Q: What chemical problem does this site pose for an antibody?

A: The target, a threonyl-tRNA synthetase editing domain-containing protein, presents helices and loops crowded with lysines and acidic residues. A binder must accommodate both charges, with little nonpolar surface to rest on. All structures and binding effects here are computed predictions, not measurements.

Q: These are the sequences, numbered sequentially along each chain rather than by an antibody scheme.

Target: MRALILHANKFVTKVVRNSNKPFGIEPETVNEPVQEMNECIVAFFTVEKSDSENELEKLYSEIAKASKETGTKNLMISPFVHLSNNIAEPKKAKEFYEKMMKKFKDSEYVVDSSPFGYHKSLLLDVKGHPTSFRYREFNSGSK

Starting Fv: VH: DVQLQESGPSLVKPSQTLSLTCSVTGDSVKDLHLSWIRKFPGNRLEYMGYVENEELLGYNPSLKSRISITRDTSKNQYYLDLNSVTTEDTATYYCANKGGTYWGQGTLVTVSA VL: DIVLTQSPATLSVTPGNSVSLSCRASQSVGRPLHWYQQKSHESPRLLIKAISTLMSGIPSRFSGSGSGTDFTLSINSVETEDFGMYFCQQSQNDPPTFGGGTKLEIK

Predicted starting complex, target first:
């Protein structure tokens, strides 16, 4: 599992067109074509073929640490397939994304998500402090 | 169908350690984000702290080195230890998830000689 | 620590009337401001998360609003089951803190 974790002044996405349907999975229903969050942690993450609950838990912990260190409880959780050459099947990726959302919703965070299954435009105003940009990698086969 | 249940002594002597257990059913303690909260006589609520893992933990500074929160995933239990108690630690103690959707019934602990 | 000041301390109301409960923070909280109800001998019950998100199973007569340091819980047409204590809580800064509460009682 690979992730880019950002501390942002502003995150804005706009749905511009539907993605291709991954094997029997319908795109999420979109009630608002524009999503915006201010003063947030933005987590882009890519689910990889060999990922398990262990990698999901490690990523959860890294996002939670970023929230604690930056002092924001506002989280934008965004699926992103471009961090790896070894991406999981879309069905597995969606299941892991939904599990991550549940973990944060059951805790103290204010959580939004970018719609799965759409092409989206992005505006992202990342802060400039030393911990504003974090890359994390969790390799299921390395341990 | 998540349920939380506090257990432990109802009476503790000053200077002793208060030890409480939160038993969890319907989900795993490692997947719930639990915390301890207490309510004093007079209806004041105080957040005591939490442990999610070895690197994600936080204690109320007012409790500093007196508090320890641990968990046992094999028993599905979440624990509170509060050292060197005084009569000012008399309260109803709750375990709850950090999202606030699940609460135990609470247990009254009285600290007196 | 962020101090939450609730007012009034006690609010007497005739069932059927509407009320507003105030929560004021000592510094800006943002969105992580929550409302709980606690009846006598019961555990706290989360009513509203993140200023205005009504929890599942909570009657629509409850609503929340506010921003920055000033927040309000509104109850439209109070029912007899609504009497009890109401607490605001912030989770923006560690440690999370609770307000002193507002007691809603029958007039």
């Amino acid at each position: 599992m690979r992730a880019l974790i950002l501390h942002a002044n502003k995150f804005v996405t706009k749905v511009v067109r539907n993605s291709n349907k991954p094997f029997g999975i319908e795109p999420e229903t979109v009630n608002e074509p524009v999503q915006e969050m201010n003063e947030c942690i933005v987590a882009f993450f890519t689910v990889e073929k060999s990922d398990s609950e262990n990698e999901l838990e490690k990523l959860y912990s890294e996002i939670a640490k970023a929230s604690k260190e930056t002092g924001t409880k506002n989280l934008m959780i965004s699926p992103f397939v471009h961090l790896s050459n070894n991406i999981a099947e879309p069905k597995k990726a969606k299941e892991f994304y939904e599990k991550m959302m549940k973990k944060f919703k059951d805790s103290e965070y204010v959580v939004d998500s970018s719609p799965f299954g759409y092409h989206k435009s992005l505006l992202l105003d990342v802060k400039g402090h030393p911990t504003s940009f974090r890359y994390r990698e969790f390799n299921s086969g390395s341990k | 169908d998540v349920q939380l249940q506090e257990s432990g002594p109802s009476l503790v002597k000053p200077s002793q350690t208060l030890s409480l257990t939160c038993s969890v059913t319907g989900d795993s303690v490692k997947d719930l984000h639990l915390s301890w909260i207490r309510k004093f006589p007079g209806n004041r609520l105080e957040y005591m702290g939490y442990v999610e893992n070895e690197e994600l933990l936080g204690y109320n500074p007012s409790l500093k080195s007196r508090i320890s929160i641990t968990r046992d995933t094999s028993k599905n239990q979440y624990y509170l230890d509060l050292n060197s108690v005084t009569t000012e630690d008399t309260a109803t103690y709750y375990c709850a998830n950090k999202g606030g959707t699940y609460w135990g019934q609470g247990t009254l602990v009285t600290v007196s000689a | 620590d962020i101090v939450l000041t609730q007012s009034p301390a006690t609010l007497s109301v005739t069932p059927g009337n509407s009320v507003s409960l105030s929560c004021r923070a000592s510094q800006s909280v943002g969105r992580p401001l929550h409302w709980y109800q606690q009846k006598s001998h019961e555990s706290p019950r989360l009513l509203i998360k993140a200023i205005s998100t009504l929890m599942s199973g909570i009657p629509s007569r409850f609503s929340g609003s506010g921003s920055g340091t000033d927040f309000t819980l509104s109850i439209n047409s109070v029912e007899t089951e609504d009497f009890g204590m109401y607490f605001c809580q912030q989770s923006q800064n560690d440690p999370p803190t609770f307000g002193g509460g507002t007691k809603l009682e029958i007039k």

What happens with heavy-chain H33F and K98Y together?

A: His33 hydrogen-bonds to target Tyr60 and the Lys103 backbone, and rests against Tyr60 and Ser107. Lys98 lies against target Ser107 and Glu108, forming a salt bridge with the latter. The variant ranks far lower, with no reliable binding pose. Losing these polar partnerships could explain it, but neither swap can be blamed individually.

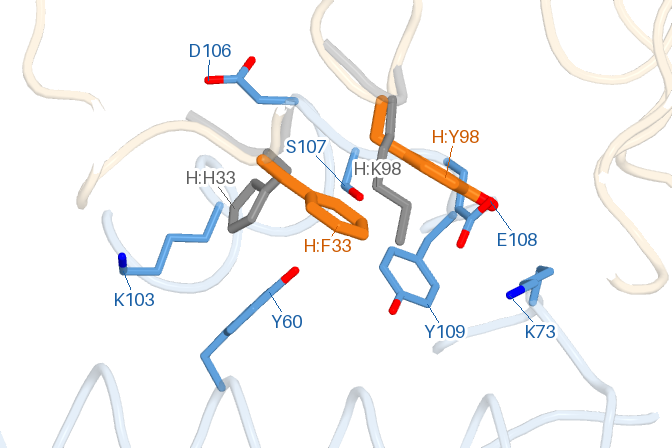
Heavy-chain H33F and K98Y, overlaid on the earlier pose near target Tyr60 and Glu108, with old side chains gray, new ones orange and target residues blue. Throughout, dashed lines are the polar contacts of just the one model drawn; only those that persist from model to model count as bonds in the text.

Q: And heavy-chain K98R alone?

A: Starting again from the lysine paired with target Glu108, this swap is predicted to be tolerated, ranking about level. Arginine keeps the salt bridge and packing, suggesting that either cation serves. New light-chain contacts bring no net gain, so the starting design remains the incumbent, the best so far.

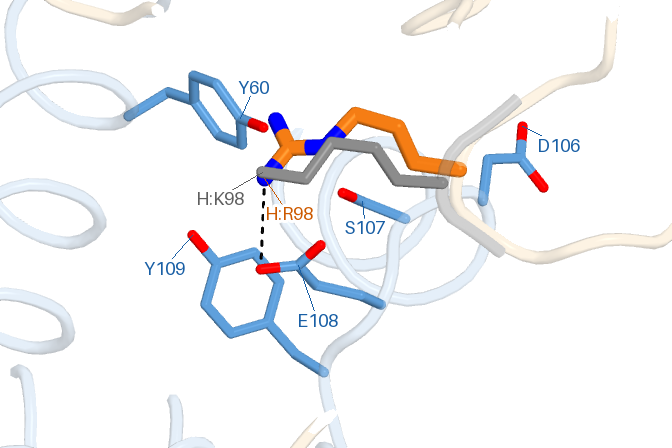
Heavy-chain K98R beside target Ser107 and Glu108.

Q: What about light-chain P96S?

A: Pro96, in CDR-L3, has no persistent contact with the target. The variant ranks higher and becomes the incumbent. Serine makes none either, but light-chain Ser91 gains a hydrogen bond to the target Glu108 backbone, while heavy-chain His33 loses its bond to Lys103. Removing proline's constraint may let the loop settle differently.

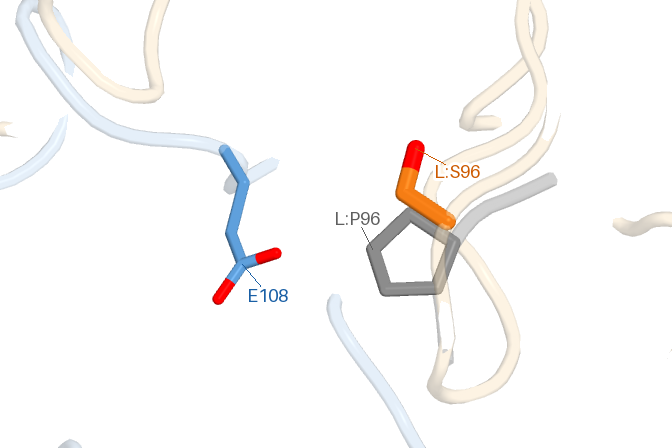
Light-chain P96S with target Glu108.

Q: How does light-chain K49L fare?

A: This framework lysine hydrogen-bonds to the backbone of target Lys105 and Ser107. The swap is predicted to destabilize the complex. Leucine makes no lasting contact, and light-chain Ser91 loses its bond too. Backbone carbonyls probably need a donor here, which leucine's side chain lacks.

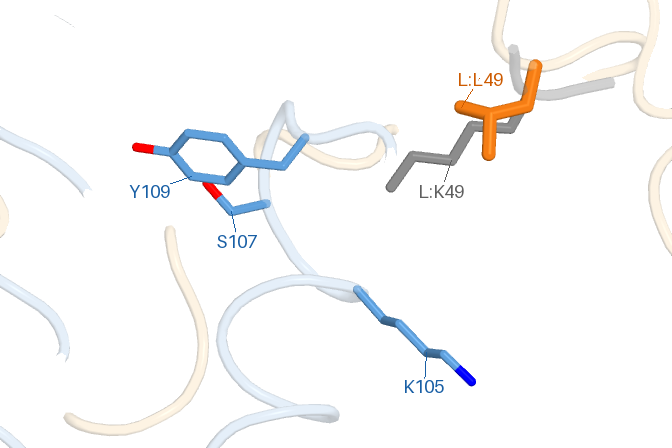
Light-chain K49L near target Lys105 and Ser107.

Q: And heavy-chain E52A?

A: Glu52, in CDR-H2, hydrogen-bonds to target Tyr60. The variant ranks lower. Alanine only grazes target Glu57, and heavy-chain Leu56 loses its packing against Ser61, although heavy-chain Asn53 gains a bond to Glu57. The lost bond or a rearranged loop may be responsible.

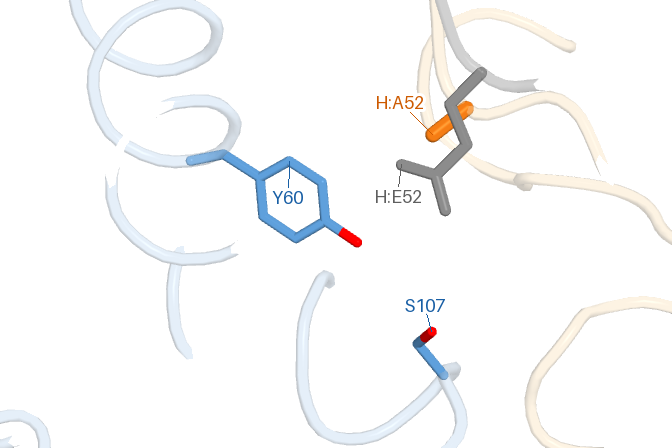
Heavy-chain E52A near target Tyr60 and Ser107.

Q: What comes of heavy-chain D31N with light-chain P32A?

A: Asp31 forms a salt bridge with target Lys103 but sits near the like-charged Glu57; Pro32 rests on target Lys73. The pair is predicted to be advantageous and joins P96S in the incumbent. Both new residues merely brush the target. Heavy-chain His33 gains a hydrogen bond to Glu57 and heavy-chain Tyr102 one to Lys102, while heavy-chain Glu52 loses its bond to Tyr60, which thus seems dispensable. Relieved repulsion is plausible, but neither swap is isolated.

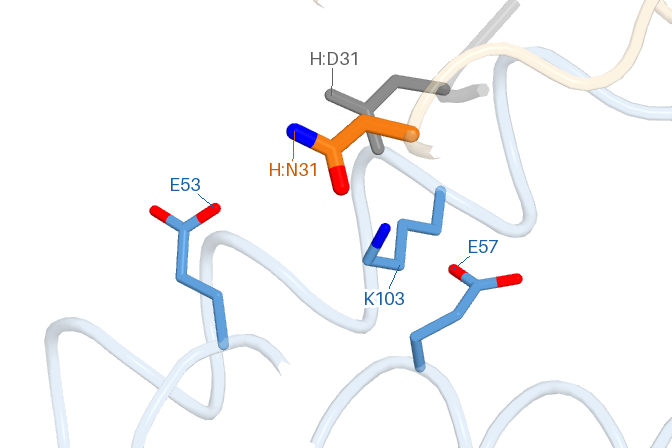
Heavy-chain D31N with target Glu53, Glu57 and Lys103.

Q: What does heavy-chain Y102I do?

A: It replaces the CDR-H3 tyrosine now bonded to target Lys102. The ranking is essentially unchanged, and the incumbent stays. Isoleucine has no sustained contact, so that bond probably contributes little.

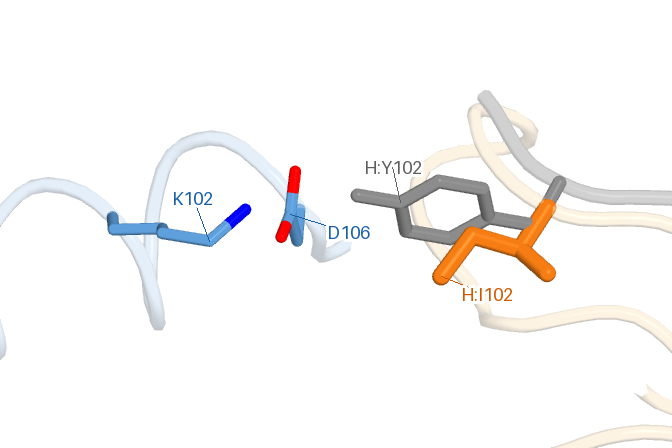
Heavy-chain Y102I near target Lys102 and Asp106.

Q: And heavy-chain L56T?

A: Leu56 nestles against Ser61, Ala64 and Lys65 on a target helix. The swap is predicted to be damaging. Threonine loses that packing, and the salt bridge from heavy-chain Glu55 to Lys65 goes too, although heavy-chain Glu52 regains Tyr60. Leucine's longer nonpolar side chain likely suits alanine's methyl and lysine's hydrocarbon stem.

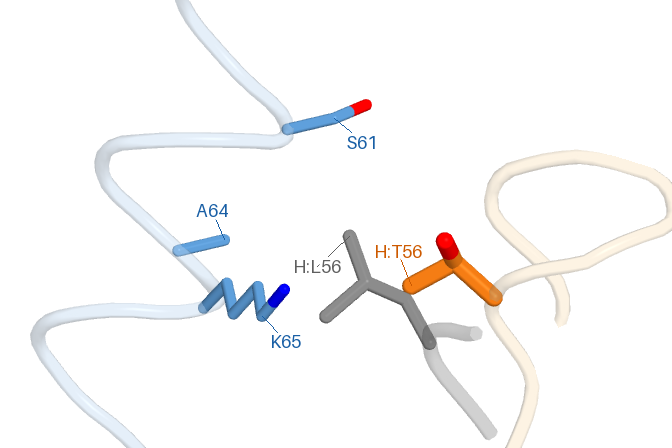
Heavy-chain L56T facing target Ser61, Ala64 and Lys65.

Q: How about heavy-chain L34W?

A: Leu34, in CDR-H1, makes no regular target contact. The swap is predicted to be tolerated, without displacing the incumbent. Tryptophan also stays clear, but the pose shifts: heavy-chain contacts form with target Lys102 and Lys103, while others with Glu57, Lys65 and Lys68 disappear. These may roughly cancel.

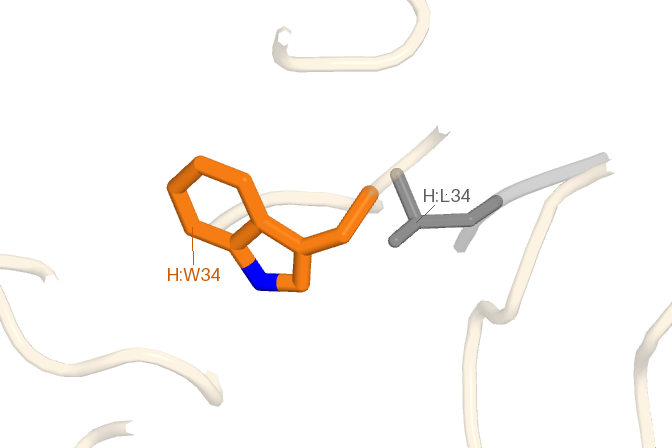
Heavy-chain L34W, with no target residue close enough to draw.

Q: What happens with heavy-chain G99R and light-chain R31G?

A: Gly99 forms a backbone-to-backbone hydrogen bond with target Asp106, and Arg31 leans on target Val110. The variant ranks far lower. Arg99 bonds to the target Lys105 backbone and packs along Lys105 to Ser107, but both Gly99 and heavy-chain Asn97 bonds to Asp106 vanish. Gly31 loses Val110. Added bulk may disrupt the close backbone fit, though either swap could contribute.

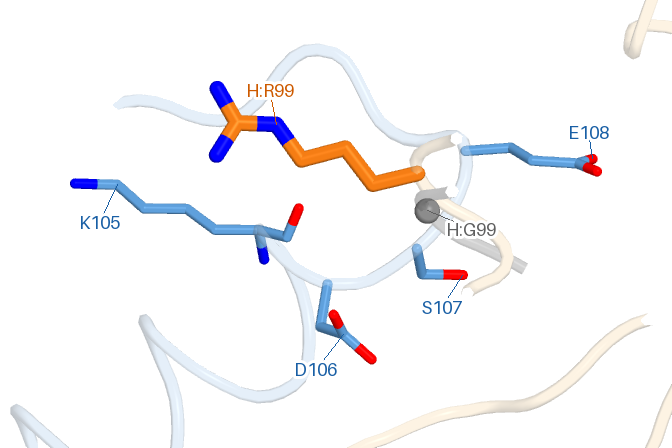
Heavy-chain G99R beside target Lys105, Asp106 and Ser107.

Q: And heavy-chain Y50F with light-chain S91Y?

A: Tyr50 skims target Lys68; Ser91 packs against target Glu108 and bonds to its backbone. Together the swaps are predicted to destabilize the complex. Phe50 loses contact. Tyr91 spreads over target Glu108, Tyr109 and Val110 without the hydrogen bond, and heavy-chain Lys98 loses its salt bridge. The ring may crowd that pairing, although its effect is not isolated.

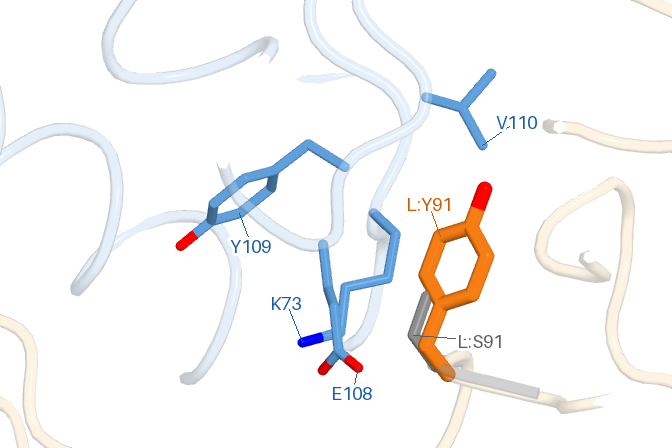
Light-chain S91Y with target Glu108, Tyr109 and Val110.

Q: What of heavy-chain Y102R with light-chain S91V?

A: Tyr102 bonds to target Lys102, and Ser91 to the target Glu108 backbone. This combination ranks lower. Arg102 forms a salt bridge with target Asp106 but approaches the positive Lys102. Val91 keeps the packing without the bond, and heavy-chain His33 loses its bond to Glu57. Repulsion, the missing hydroxyl or both could account for the drop.

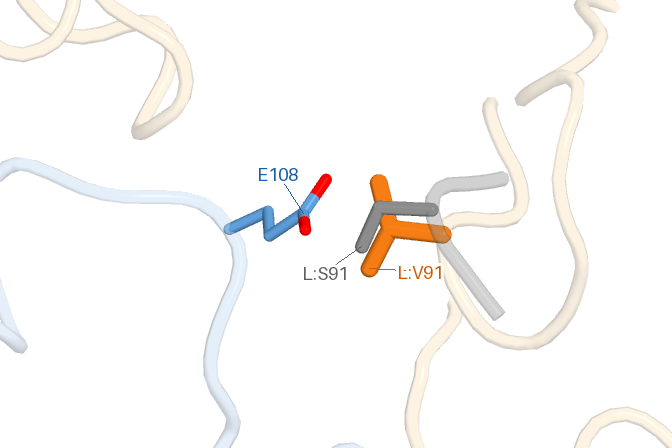
Light-chain S91V beside target Glu108.

Q: How do heavy-chain K30N and K98Y fare?

A: Lys30 only brushes target Glu57, whereas Lys98 packs against target Glu108 and pairs with its charge. The variant is predicted to be severely damaging, and no dependable pose emerges. K98Y is the likelier culprit, since both variants containing it lose their pose while arginine is tolerated, but it never appears alone.

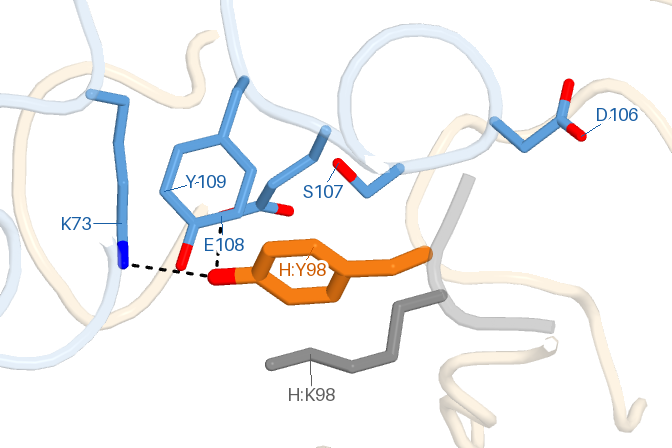
Heavy-chain K98Y near target Ser107, Glu108 and Tyr109.

Q: And heavy-chain E55S with light-chain D94L?

A: Glu55 lies against target Lys65 in a salt bridge; Asp94 sits near the like-charged target Glu108. The pair ranks lower. Ser55 just grazes target Lys68, Leu94 makes no stable contact, and heavy-chain Leu57 loses its backbone bond to Lys68. Any relief of repulsion seems outweighed, perhaps by the lost salt bridge.

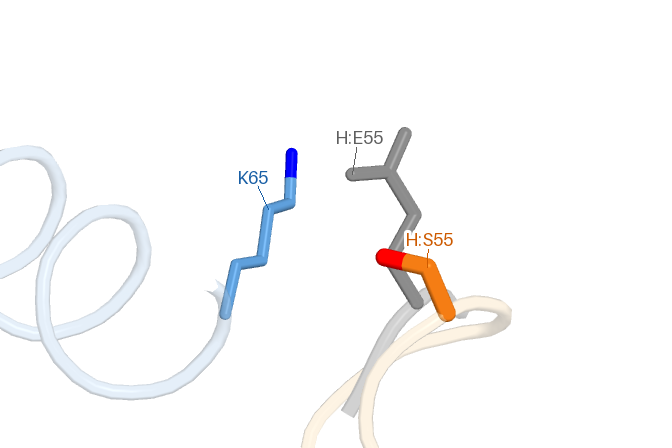
Heavy-chain E55S near target Lys65.

Q: What about light-chain K49Y with D94G?

A: Lys49 bonds to the backbone of target Lys105 and Ser107, and Asp94 neighbors target Glu108. The variant ranks far lower and yields no trustworthy pose. Given K49L, losing the lysine is a reasonable suspect, though glycine might also loosen CDR-L3.

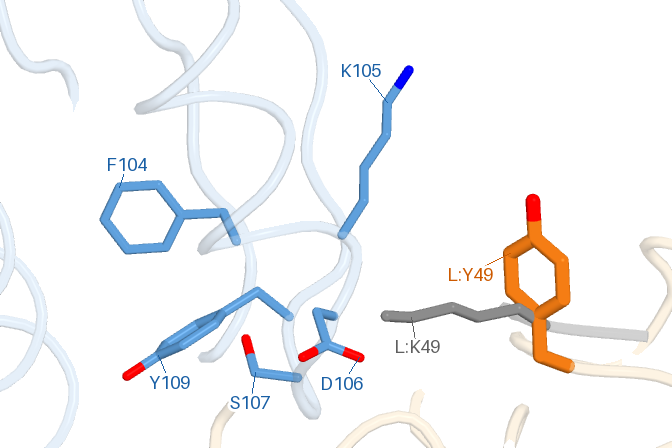
Light-chain K49Y near target Lys105, Asp106 and Ser107.

Q: And heavy-chain L56S with T101K?

A: Leu56 covers target Ser61, Ala64 and Lys65, while Thr101 has only a glancing contact with target Asp106. The swaps are predicted to be damaging. Lys101 gets no firmer hold, Ser56 loses the helix, and heavy-chain Glu55 again loses its salt bridge. The resemblance to L56T points toward the missing leucine, without clearing T101K.

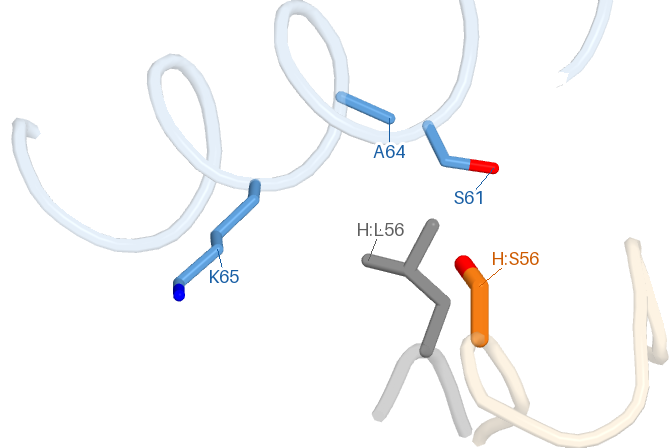
Heavy-chain L56S facing target Ser61, Ala64 and Lys65.

Q: What does light-chain R31M do?

A: Arg31, in CDR-L1, rests on target Val110. The variant ranks lower. Methionine packs against the same valine, so the contacts do not explain the difference.

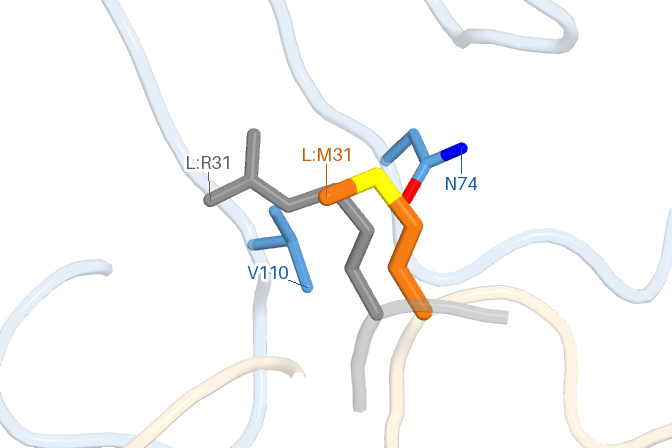
Light-chain R31M with target Asn74 and Val110.

Q: Which design is best overall?

A: The incumbent carrying heavy-chain D31N and light-chain P32A and P96S. It ranks far higher than the start, and its predicted interface is moderately confident.

Final Fv: VH: DVQLQESGPSLVKPSQTLSLTCSVTGDSVKNLHLSWIRKFPGNRLEYMGYVENEELLGYNPSLKSRISITRDTSKNQYYLDLNSVTTEDTATYYCANKGGTYWGQGTLVTVSA VL: DIVLTQSPATLSVTPGNSVSLSCRASQSVGRALHWYQQKSHESPRLLIKAISTLMSGIPSRFSGSGSGTDFTLSINSVETEDFGMYFCQQSQNDPSTFGGGTKLEIK

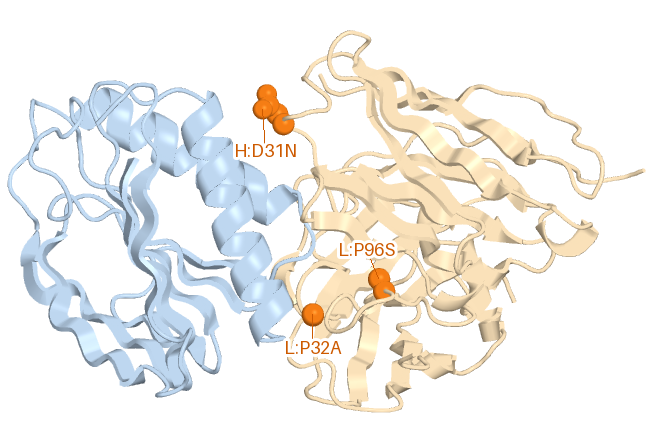
The final complex, with the target pale blue, the binder pale orange and side chains that differ from the start as orange spheres.

Q: What does this target want from a binder?

A: Along target Lys105 to Glu108, the predictions favor polar partners: lysine or arginine at heavy-chain 98 for Glu108, and lysine at light-chain 49 for the backbone. Small residues also appear to suit this stretch, namely heavy-chain Gly99 and light-chain Ser91, though the evidence comes from paired swaps.

On the target helix, they favor nonpolar heavy-chain Leu56 against Ala64, with acidic Glu55 beside it for Lys65 and Glu52 retained. Heavy-chain His33 supplies a polar ring for Glu57 and Tyr60, and at target Val110, light-chain Arg31 is preferred to methionine. Away from firm contact, the predictions favor serine at light-chain 96 and, as a pair, neutral heavy-chain Asn31 with light-chain Ala32.

They argue against shortening heavy-chain Leu56 or replacing the lysines at heavy-chain 98 and light-chain 49 with uncharged bulk. Extra contacts alone are no guide, since variants that gain packing while losing backbone hydrogen bonds can rank lower.